Biochemist: Greasy side chains, an exposed strand edge and charges of both signs share one site on this MobA-like NTP transferase domain-containing protein from Magnetospirillum. An 88-residue minibinder has to cover the grease without stranding the polar groups.

The target is: MKTAALVLAAGLGTRMGGGKMMVEWNGRPLPVWPVMAAIEAGCDPVVAVVGPESGDLDSALLSAGARVMVNPRPGDGQASSLVCGLAAVGGADRLFVLLGDMPLVAPHHLRALMAALDNACGPTIAAPVFNGRRGNPVLFDKSHFTALAALSGDQGARALIGGPHTILVEMTDRAVLADIDTPEDLAALGG

The starting binder is: GREFYYLFYGVDPEEFKNFLETLKRYSESEELKEELDEVIEALEEGRYEEARRLYRRILSNPDLFDALKRWVEEAYEGELAEYLSRQQ

The predicted pose of the binder on its target:
Amino acid sequence: MKTAALVLAAGLGTRMGGGKMMVEWNGRPLPVWPVMAAIEAGCDPVVAVVGPESGDLDSALLSAGARVMVNPRPGDGQASSLVCGLAAVGGADRLFVLLGDMPLVAPHHLRALMAALDNACGPTIAAPVFNGRRGNPVLFDKSHFTALAALSGDQGARALIGGPHTILVEMTDRAVLADIDTPEDLAALGG
Amino acid sequence: GREFYYLFYGVDPEEFKNFLETLKRYSESEELKEELDEVIEALEEGRYEEARRLYRRILSNPDLFDALKRWVEEAYEGELAEYLSRQQ
Repeated sequence: MKTAALVLAAGLGTRMGGGKMMVEWNGRPLPVWPVMAAIEAGCDPVVAVVGPESGDLDSALLSAGARVMVNPRPGDGQASSLVCGLAAVGGADRLFVLLGDMPLVAPHHLRALMAALDNACGPTIAAPVFNGRRGNPVLFDKSHFTALAALSGDQGARALIGGPHTILVEMTDRAVLADIDTPEDLAALGG
Repeated sequence: GREFYYLFYGVDPEEFKNFLETLKRYSESEELKEELDEVIEALEEGRYEEARRLYRRILSNPDLFDALKRWVEEAYEGELAEYLSRQQ
């Protein structure tokens, strides 16, 4: 059983004046944290998808142990980044889709999602829940990779969540809901 | 060494060459195929900084994404069919 991780870090971050994925928290760019969490959780490969104007971000992601794929069309929406990342995950049996702006996601969140699929008979998607709200990351069996590749525009991986294929995994903290969209969000993390 | 790791997006030059060869098979643009061949040739000759520069230039070619999409859709086509057959 091989689980890959895809970290989406090509977003433009317009509400933070662009360059959101270059913003540092605790001395590292935001997407480095989910990359490190995925590696520690045993994901292989870990692929980060960045935009063509990523500056020093790709060096930081490479140093953390990620493969880096460049999305040449990041303005086409999240679906275009999924396509780019799927080209680099190889023969993985499962795929995490993580957001690069969620630095609090930790290895134990990823391990809980993997355990849920390992122990279930039937479900092919595991999604986290905290306080009644679905979060990220989401874990997909390889049977969903074609559907992920076929998404378009602003559709995200969550378009596939639901029904009998999906097991919802209760989490113990807000990390799976905590994305960074504004300077206020960053300040609230204590960085 | 470790310089290859940073220059080729976390893969060794042979793996990156295989990625480019596959992408070329899914290209419908002769211009993109020629651009990819330039990168592959540079990799084969050990000109790694030139290969990186050439590949970054290809990112401006609008046909690159279309080739990636065709590749990914075909690569995973069989996974859905196998899943659906097990649902019965």

Structural biologist: Every structure and binding outcome here is computed, not measured. Mutations always belong to the binder, and the starting sequence is our first working design.

Biochemist: Take L64I/V72L/E79D, in helix 4. Leu64 rests on target Pro72, Val72 on target Leu86 and Ala87, and Glu79 on target Lys142. How does predicted recognition change?

Structural biologist: It worsens greatly, leaving no reliable pose. Leucine may be too long for Val72's niche, though any of these mutations could be responsible.

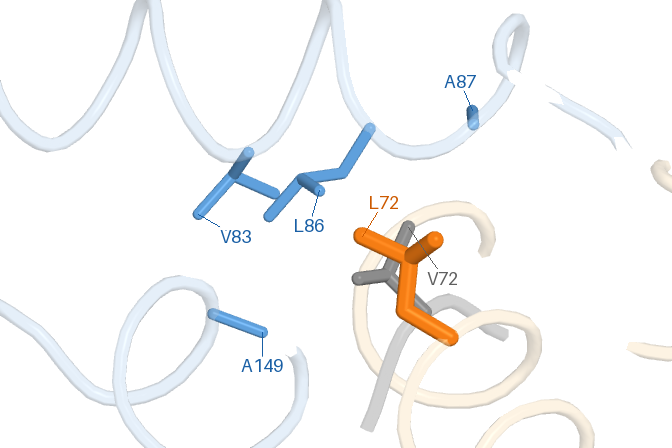
V72L beside target Val83, Leu86, Ala87 and Ala149, with the old side chain gray, the new one orange and target residues blue. Here and below, any dashes link polar atoms that lie close in one sampled model; the text follows the consensus of the predictions, so the two can differ.

Biochemist: In Y5H/Y6E/R52A, loop residue Tyr6 leans on target Leu62, Tyr5 grazes it, and Arg52 in helix 3 has no regular partner. Is predicted binding worse?

Structural biologist: Yes, far worse, with no trustworthy placement. A carboxylate would make poor cover for a leucine, but its effect isn't isolated.

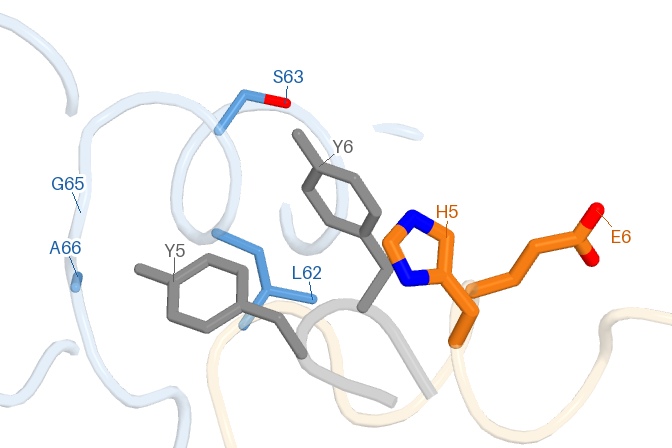
Y6E and Y5H overlaid on the earlier pose, near target Leu62 and Ser63.

Biochemist: F19Y/V72M/Y83H replaces Val72 again, plus helix 1's Phe19, against target Met69, and helix 4's Tyr83, which touches target Thr124 and Ser143 and hydrogen-bonds to His165. An improvement?

Structural biologist: No, a large predicted step backward, and the pose is uncertain. Methionine might crowd position 72, or the added hydroxyl might sit badly against target Met69.

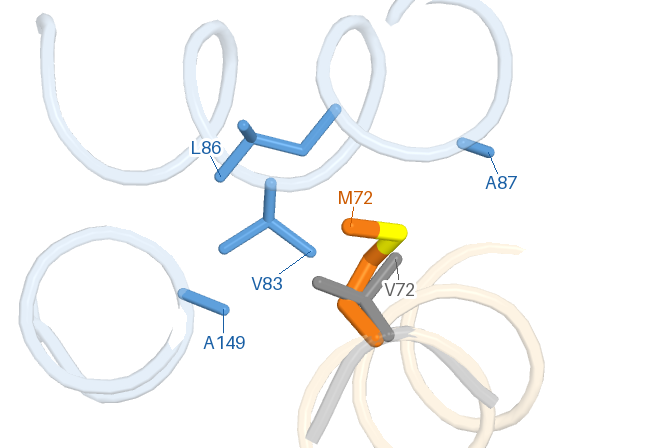
V72M among target Val83, Leu86, Ala87 and Ala149.

Biochemist: Consider V11W/F65T/Y76D. Loop residue Val11 meets target Arg67. In helix 4, Phe65 covers target Arg73, Ser80, Val83 and Cys84, while Tyr76 lies against target Leu86, Phe145 and Thr146, hydrogen-bonding to the Leu86 and Gly90 backbones. Does this raise, lower or preserve binding?

Structural biologist: It lowers predicted binding, and no dependable complex emerges. Small polar groups probably can't cover what those rings did.

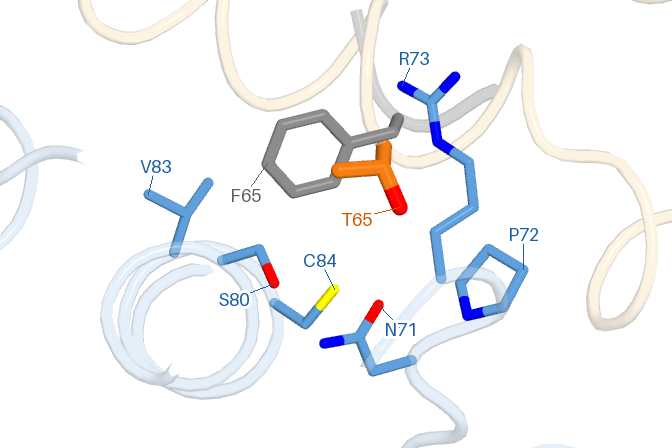
F65T near target Arg73, Ser80, Val83 and Cys84.

Biochemist: Y6F/V72F/Y83S revisits the residues touching target Leu62, Ala87 and Ser143, respectively. Stronger or weaker?

Structural biologist: Much weaker in the prediction, with no settled pose. Position 72 again gains bulk, but losing Tyr83's ring could matter too.

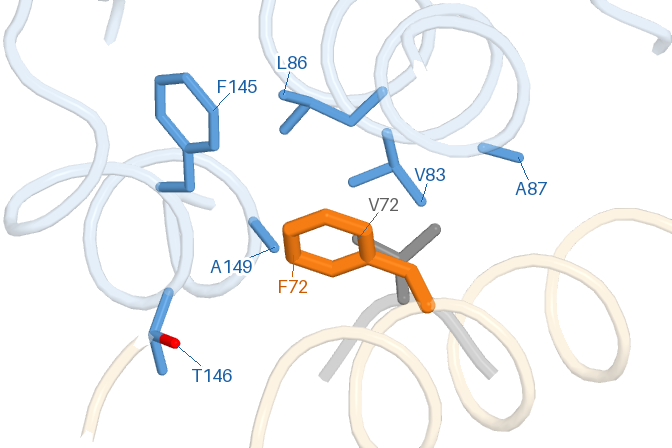
V72F near target Leu86, Ala87, Phe145 and Ala149.

Biochemist: Y9A/W71E/Y76R changes Tyr76, beside target Leu86, and helix 4's Trp71, over target Ala87. Loop residue Tyr9 touches target Val68 and Val70 and pairs backbones with Val68. What happens to recognition?

Structural biologist: It is predicted to worsen sharply, and the binder can't be placed reliably. Putting charges where rings covered nonpolar surface is a plausible cost.

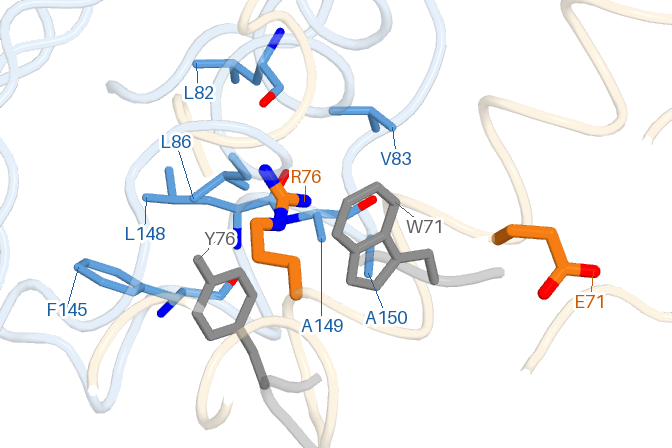
Y76R and W71E overlaid on the earlier pose, near target Val83, Leu86 and Phe145.

Biochemist: With E15A/R52K/L68H, helix 1's Glu15 starts salt-bridged to target Arg67, Arg52 is unengaged, and helix 4's Leu68 brushes target Val83, Cys84 and Ala87. Is this variant worse?

Structural biologist: Yes, predicted to be far worse, without a credible pose. Alanine can't form that bridge, and histidine brings polarity to greasy surroundings; either could hurt.

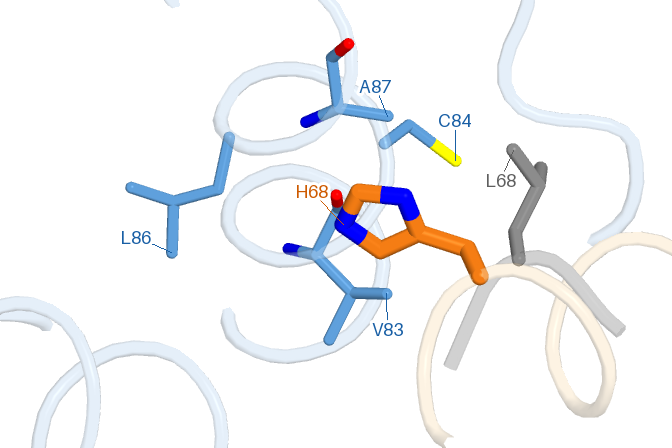
L68H overlaid on the earlier pose, beside target Val83, Cys84 and Ala87.

Biochemist: Y6F/K69I/L84F alters Tyr6, on target Leu62, and two helix 4 residues. Lys69 touches target Val83 and hydrogen-bonds to Ala149's backbone; Leu84 has no lasting contact. Does it improve things?

Structural biologist: No, predicted binding falls back, and the pose is unresolved. Isoleucine keeps lysine's greasy character but lacks its hydrogen-bonding tip, which may matter.

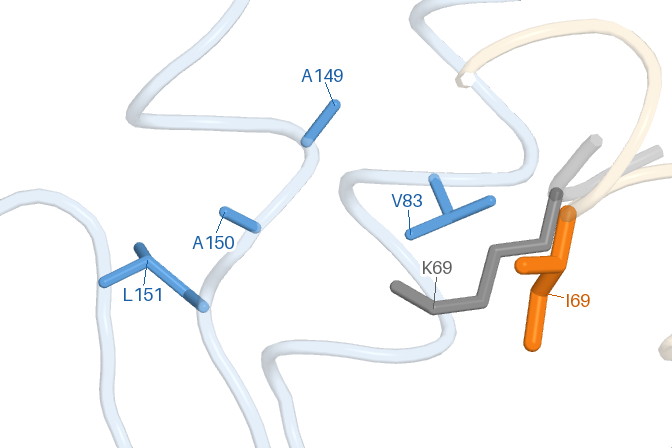
K69I near target Val83, Ala149, Ala150 and Leu151.

Biochemist: K69L/E73F/Y83L stays in helix 4, replacing Lys69 at target Val83, Tyr83 at target Ser143, and Glu73, which has no consistent partner. Is binding raised, lowered or preserved?

Structural biologist: Greatly lowered, by prediction, with no convincing complex. Both leucines remove hydrogen-bonding groups, so extra grease may be poor compensation.

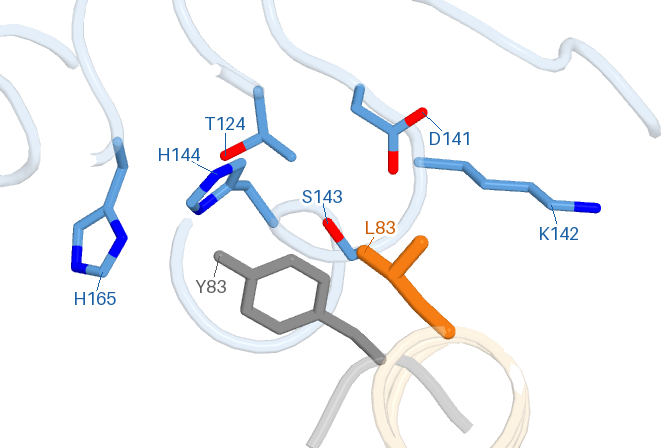
Y83L overlaid on the earlier pose, near target Thr124, Ser143 and His165.

Biochemist: In Y5D/F65R/E77T, Tyr5 skims target Leu62, Phe65 spans the patch from target Arg73 to Cys84, and helix 4's Glu77 grazes target Thr146. Stronger or weaker?

Structural biologist: Predicted to be far weaker, with no reliable placement. Arginine at 65 would bring positive charge toward target Arg73 and presumably suit the nonpolar patch poorly.

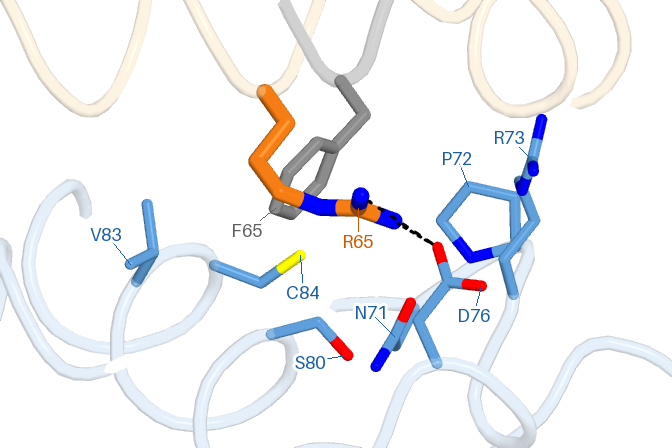
F65R near target Arg73, Ser80, Val83 and Cys84.

Biochemist: F4K/Y9E/E73L changes Tyr9, against target Val68 and Val70, and two residues without regular contacts, Glu73 and loop residue Phe4. How does recognition respond?

Structural biologist: Predicted recognition improves greatly, and this becomes the working design. The pose shifts. Lys4 lies along target Pro52 and Val70, hydrogen-bonds to Ser54 and salt-bridges Asp58. Leu73 covers target Ala149 and Ala150. Glu9 keeps the backbone pairing and touches target Leu62, though it sits near like-charged Asp58.

Binder Leu7 now touches target Met69 and Val70, pairing backbones with the latter, while binder Arg56 loses its bridge to Asp58 and Lys69 its bond to Ala149. Better anchoring of both loop and helix probably outweighs those losses, but the mutations share the credit.

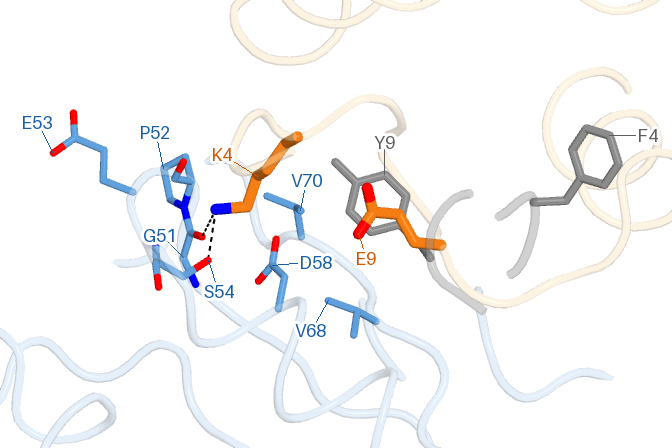
Y9E and F4K near target Pro52, Ser54, Asp58, Val68 and Val70.

Biochemist: On that background, G1N/Y6W/Y76H changes the unengaged Gly1, Tyr6, now just brushing target Val70, and Tyr76, against target Leu86, Phe145 and Thr146. Is it worse?

Structural biologist: Yes, far worse in the prediction. Asn1 and Trp6 find no partners. His76 keeps target Phe145 and Thr146 but loses Leu86, perhaps because it is shorter and more polar. Binder Lys4's salt bridge and Leu7's backbone pairing also go, despite added helix contacts with target Val83.

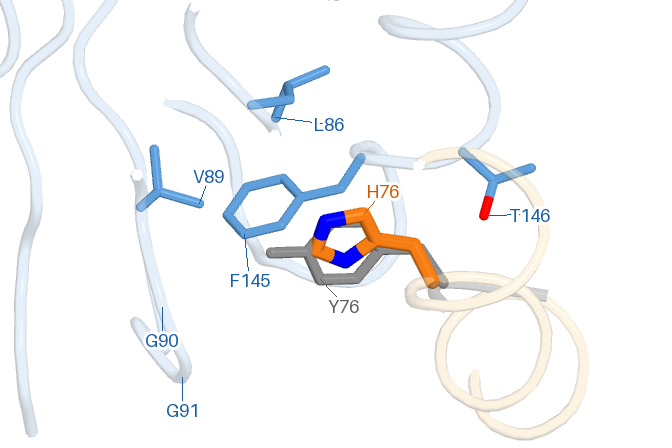
Y76H near target Leu86, Gly90, Phe145 and Thr146.

Biochemist: In L64R/V72Y/Y83S, Leu64 touches target Pro72; Val72 meets target Leu86, Ala87 and Ala149; and Tyr83 lies by target Thr124, Ser143, His144 and His165. An improvement?

Structural biologist: No, a major predicted setback, with no dependable pose. Every enlargement of Val72 has fared badly, suggesting tight space, although other mutations always accompany it.

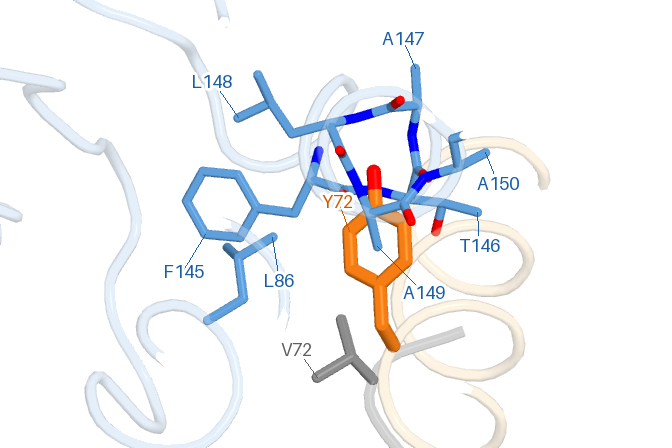
V72Y overlaid on the earlier pose, near target Leu86, Phe145 and Ala149.

Biochemist: Y6M/L73I/R86K alters Tyr6, grazing target Val70, Leu73, over target Ala149 and Ala150, and helix 4's unengaged Arg86. Does binding rise, fall or hold?

Structural biologist: Predicted binding falls. Met6 and Lys86 make no lasting contacts, and Ile73 reaches only target Ala149, so leucine's branching may fit better. Binder Lys69 gains a bond to target Leu151's backbone, but Lys4 loses its salt bridge.

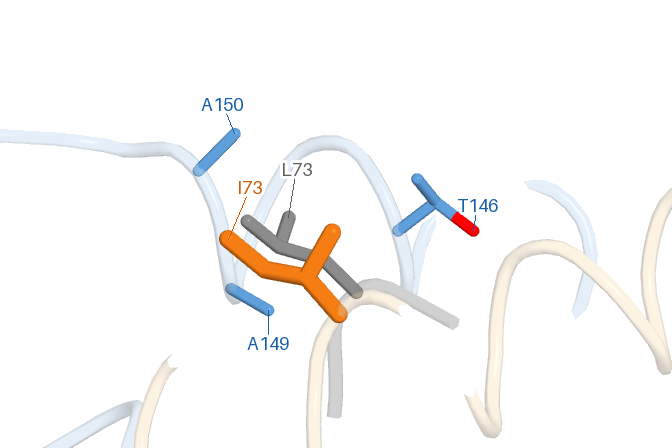
L73I beside target Thr146, Ala149 and Ala150.

Biochemist: For F8I/F16Y/L84F, loop residue Phe8 touches target Arg67, Met69 and Ala88. Neither Phe16, in helix 1, nor Leu84 engages the target. Stronger or weaker?

Structural biologist: Stronger, as predicted, so it becomes the working design. Ile8 retains target Met69 and Ala88, while Tyr16 and Phe84 remain unengaged. Binder Arg2 gains a salt bridge to target Asp58, and Leu7 and Leu59 stop nestling against target Val70. The bridge may help, but the contacts don't clearly explain the gain, and L84F also appeared in a weaker variant.

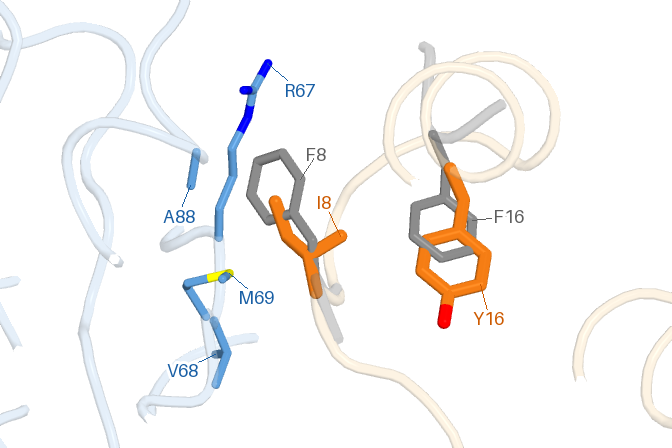
F8I and F16Y, with target Arg67, Val68, Met69 and Ala88.

Biochemist: E9H/L73A/E79K replaces Glu9, which touches target Leu62 and pairs with Val68 near Asp58; Leu73, over the target's alanines; and Glu79, skimming target Lys142. What becomes of recognition?

Structural biologist: It worsens in the model. His9 keeps the contacts without the charge repulsion, but Ala73 and Lys79 engage nothing consistently, and binder Arg2's bridge disappears. Uncovering target Ala149 and Ala150 may outweigh any electrostatic relief.

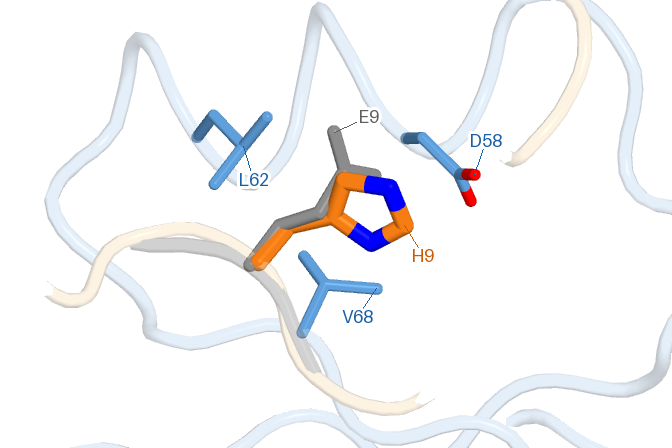
E9H near target Asp58, Leu62 and Val68.

Biochemist: In L64V/L68F/Y83M, Leu64 rests on target Pro72, Leu68 now on target Met69, and Tyr83 on target Ser143. Is this one worse?

Structural biologist: Yes, predicted binding is much worse and the pose unreliable. All three stay hydrophobic, so shape may be the problem: valine has less reach and phenylalanine needs more room.

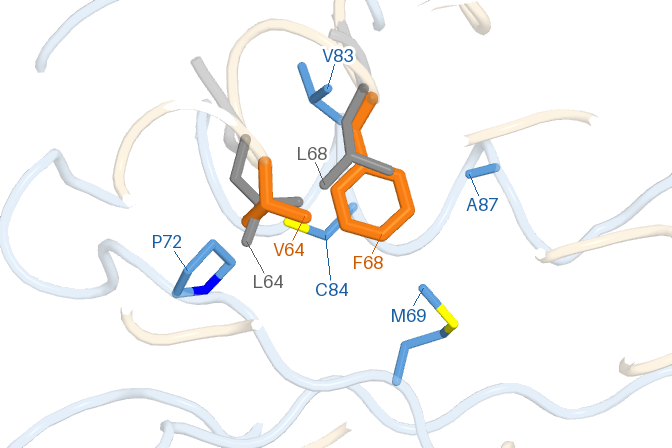
L68F and L64V near target Met69, Pro72, Val83 and Cys84.

Biochemist: Y6G/Y55A/F65M changes Tyr6 and helix 3's Tyr55, both glancing off target Val70, and Phe65, on target Arg73, Ser80, Val83 and Cys84. An improvement?

Structural biologist: No, it's predicted to be on par, so the working design stays. Gly6 still skims target Val70, and Ala55 loses touch. Met65 holds the same patch, exchanging target Arg73 for Pro72, which suggests a sizeable nonpolar chain suffices. Binder Arg2 and Lys4 lose their salt bridges, perhaps offset by new contacts from Ile8, Arg56 and Leu59. Tyr6's ring looks dispensable here.

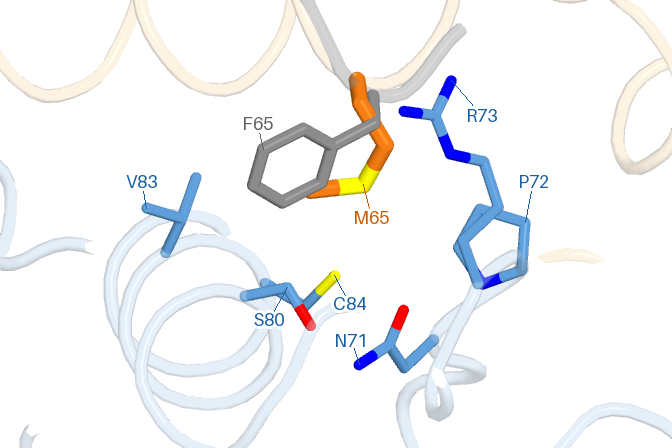
F65M near target Pro72, Arg73, Ser80, Val83 and Cys84.

Biochemist: Which design is best overall?

Structural biologist: The one combining F4K/Y9E/E73L with F8I/F16Y/L84F. Its modelled interface is confident, and its predicted binding is far better than the start's.

Its sequence is: GREKYYLIEGVDPEEYKNFLETLKRYSESEELKEELDEVIEALEEGRYEEARRLYRRILSNPDLFDALKRWVLEAYEGELAEYFSRQQ

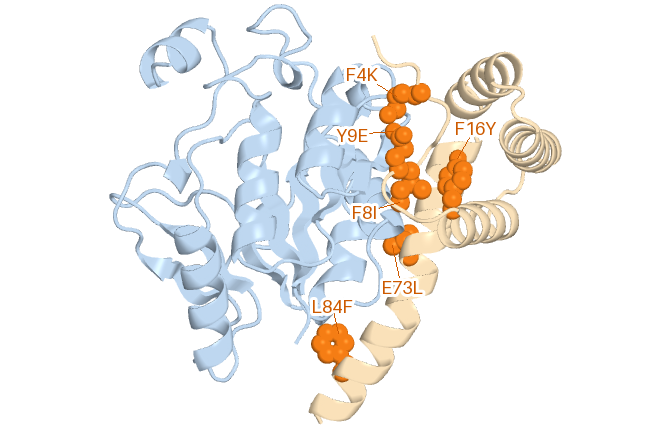
The final complex, with the target pale blue, the binder pale orange and side chains differing from the start as orange spheres.

Biochemist: So what does this target want from a binder?

Structural biologist: The predictions favor a loop along its strand edge and a helix over its nonpolar surface. Binder positions 7 and 9 pair backbones with target Val70 and Val68, while Ile8 and Phe19 cover target Met69. Binder Arg2 and Lys4 complement target Asp58, though those bridges seem replaceable, and binder Glu15 and Asp66 answer target Arg67 and Arg73.

In helix 4, they favor leucines at 64 and 68, phenylalanine or methionine at 65, and Trp71 over target Ala87. Compact Val72 fits beside target Leu86, and Leu73 spans target Ala149 and Ala150. Lys69 and Tyr76 combine nonpolar contact with hydrogen bonds to the target's backbone, and Tyr83 is best kept against target Ser143.

They argue against enlarging 72, shrinking 73, replacing the tyrosines at 76 and 83, or putting charges at 64, 65 and 71. Because mutations always came in groups, each preference remains an inference.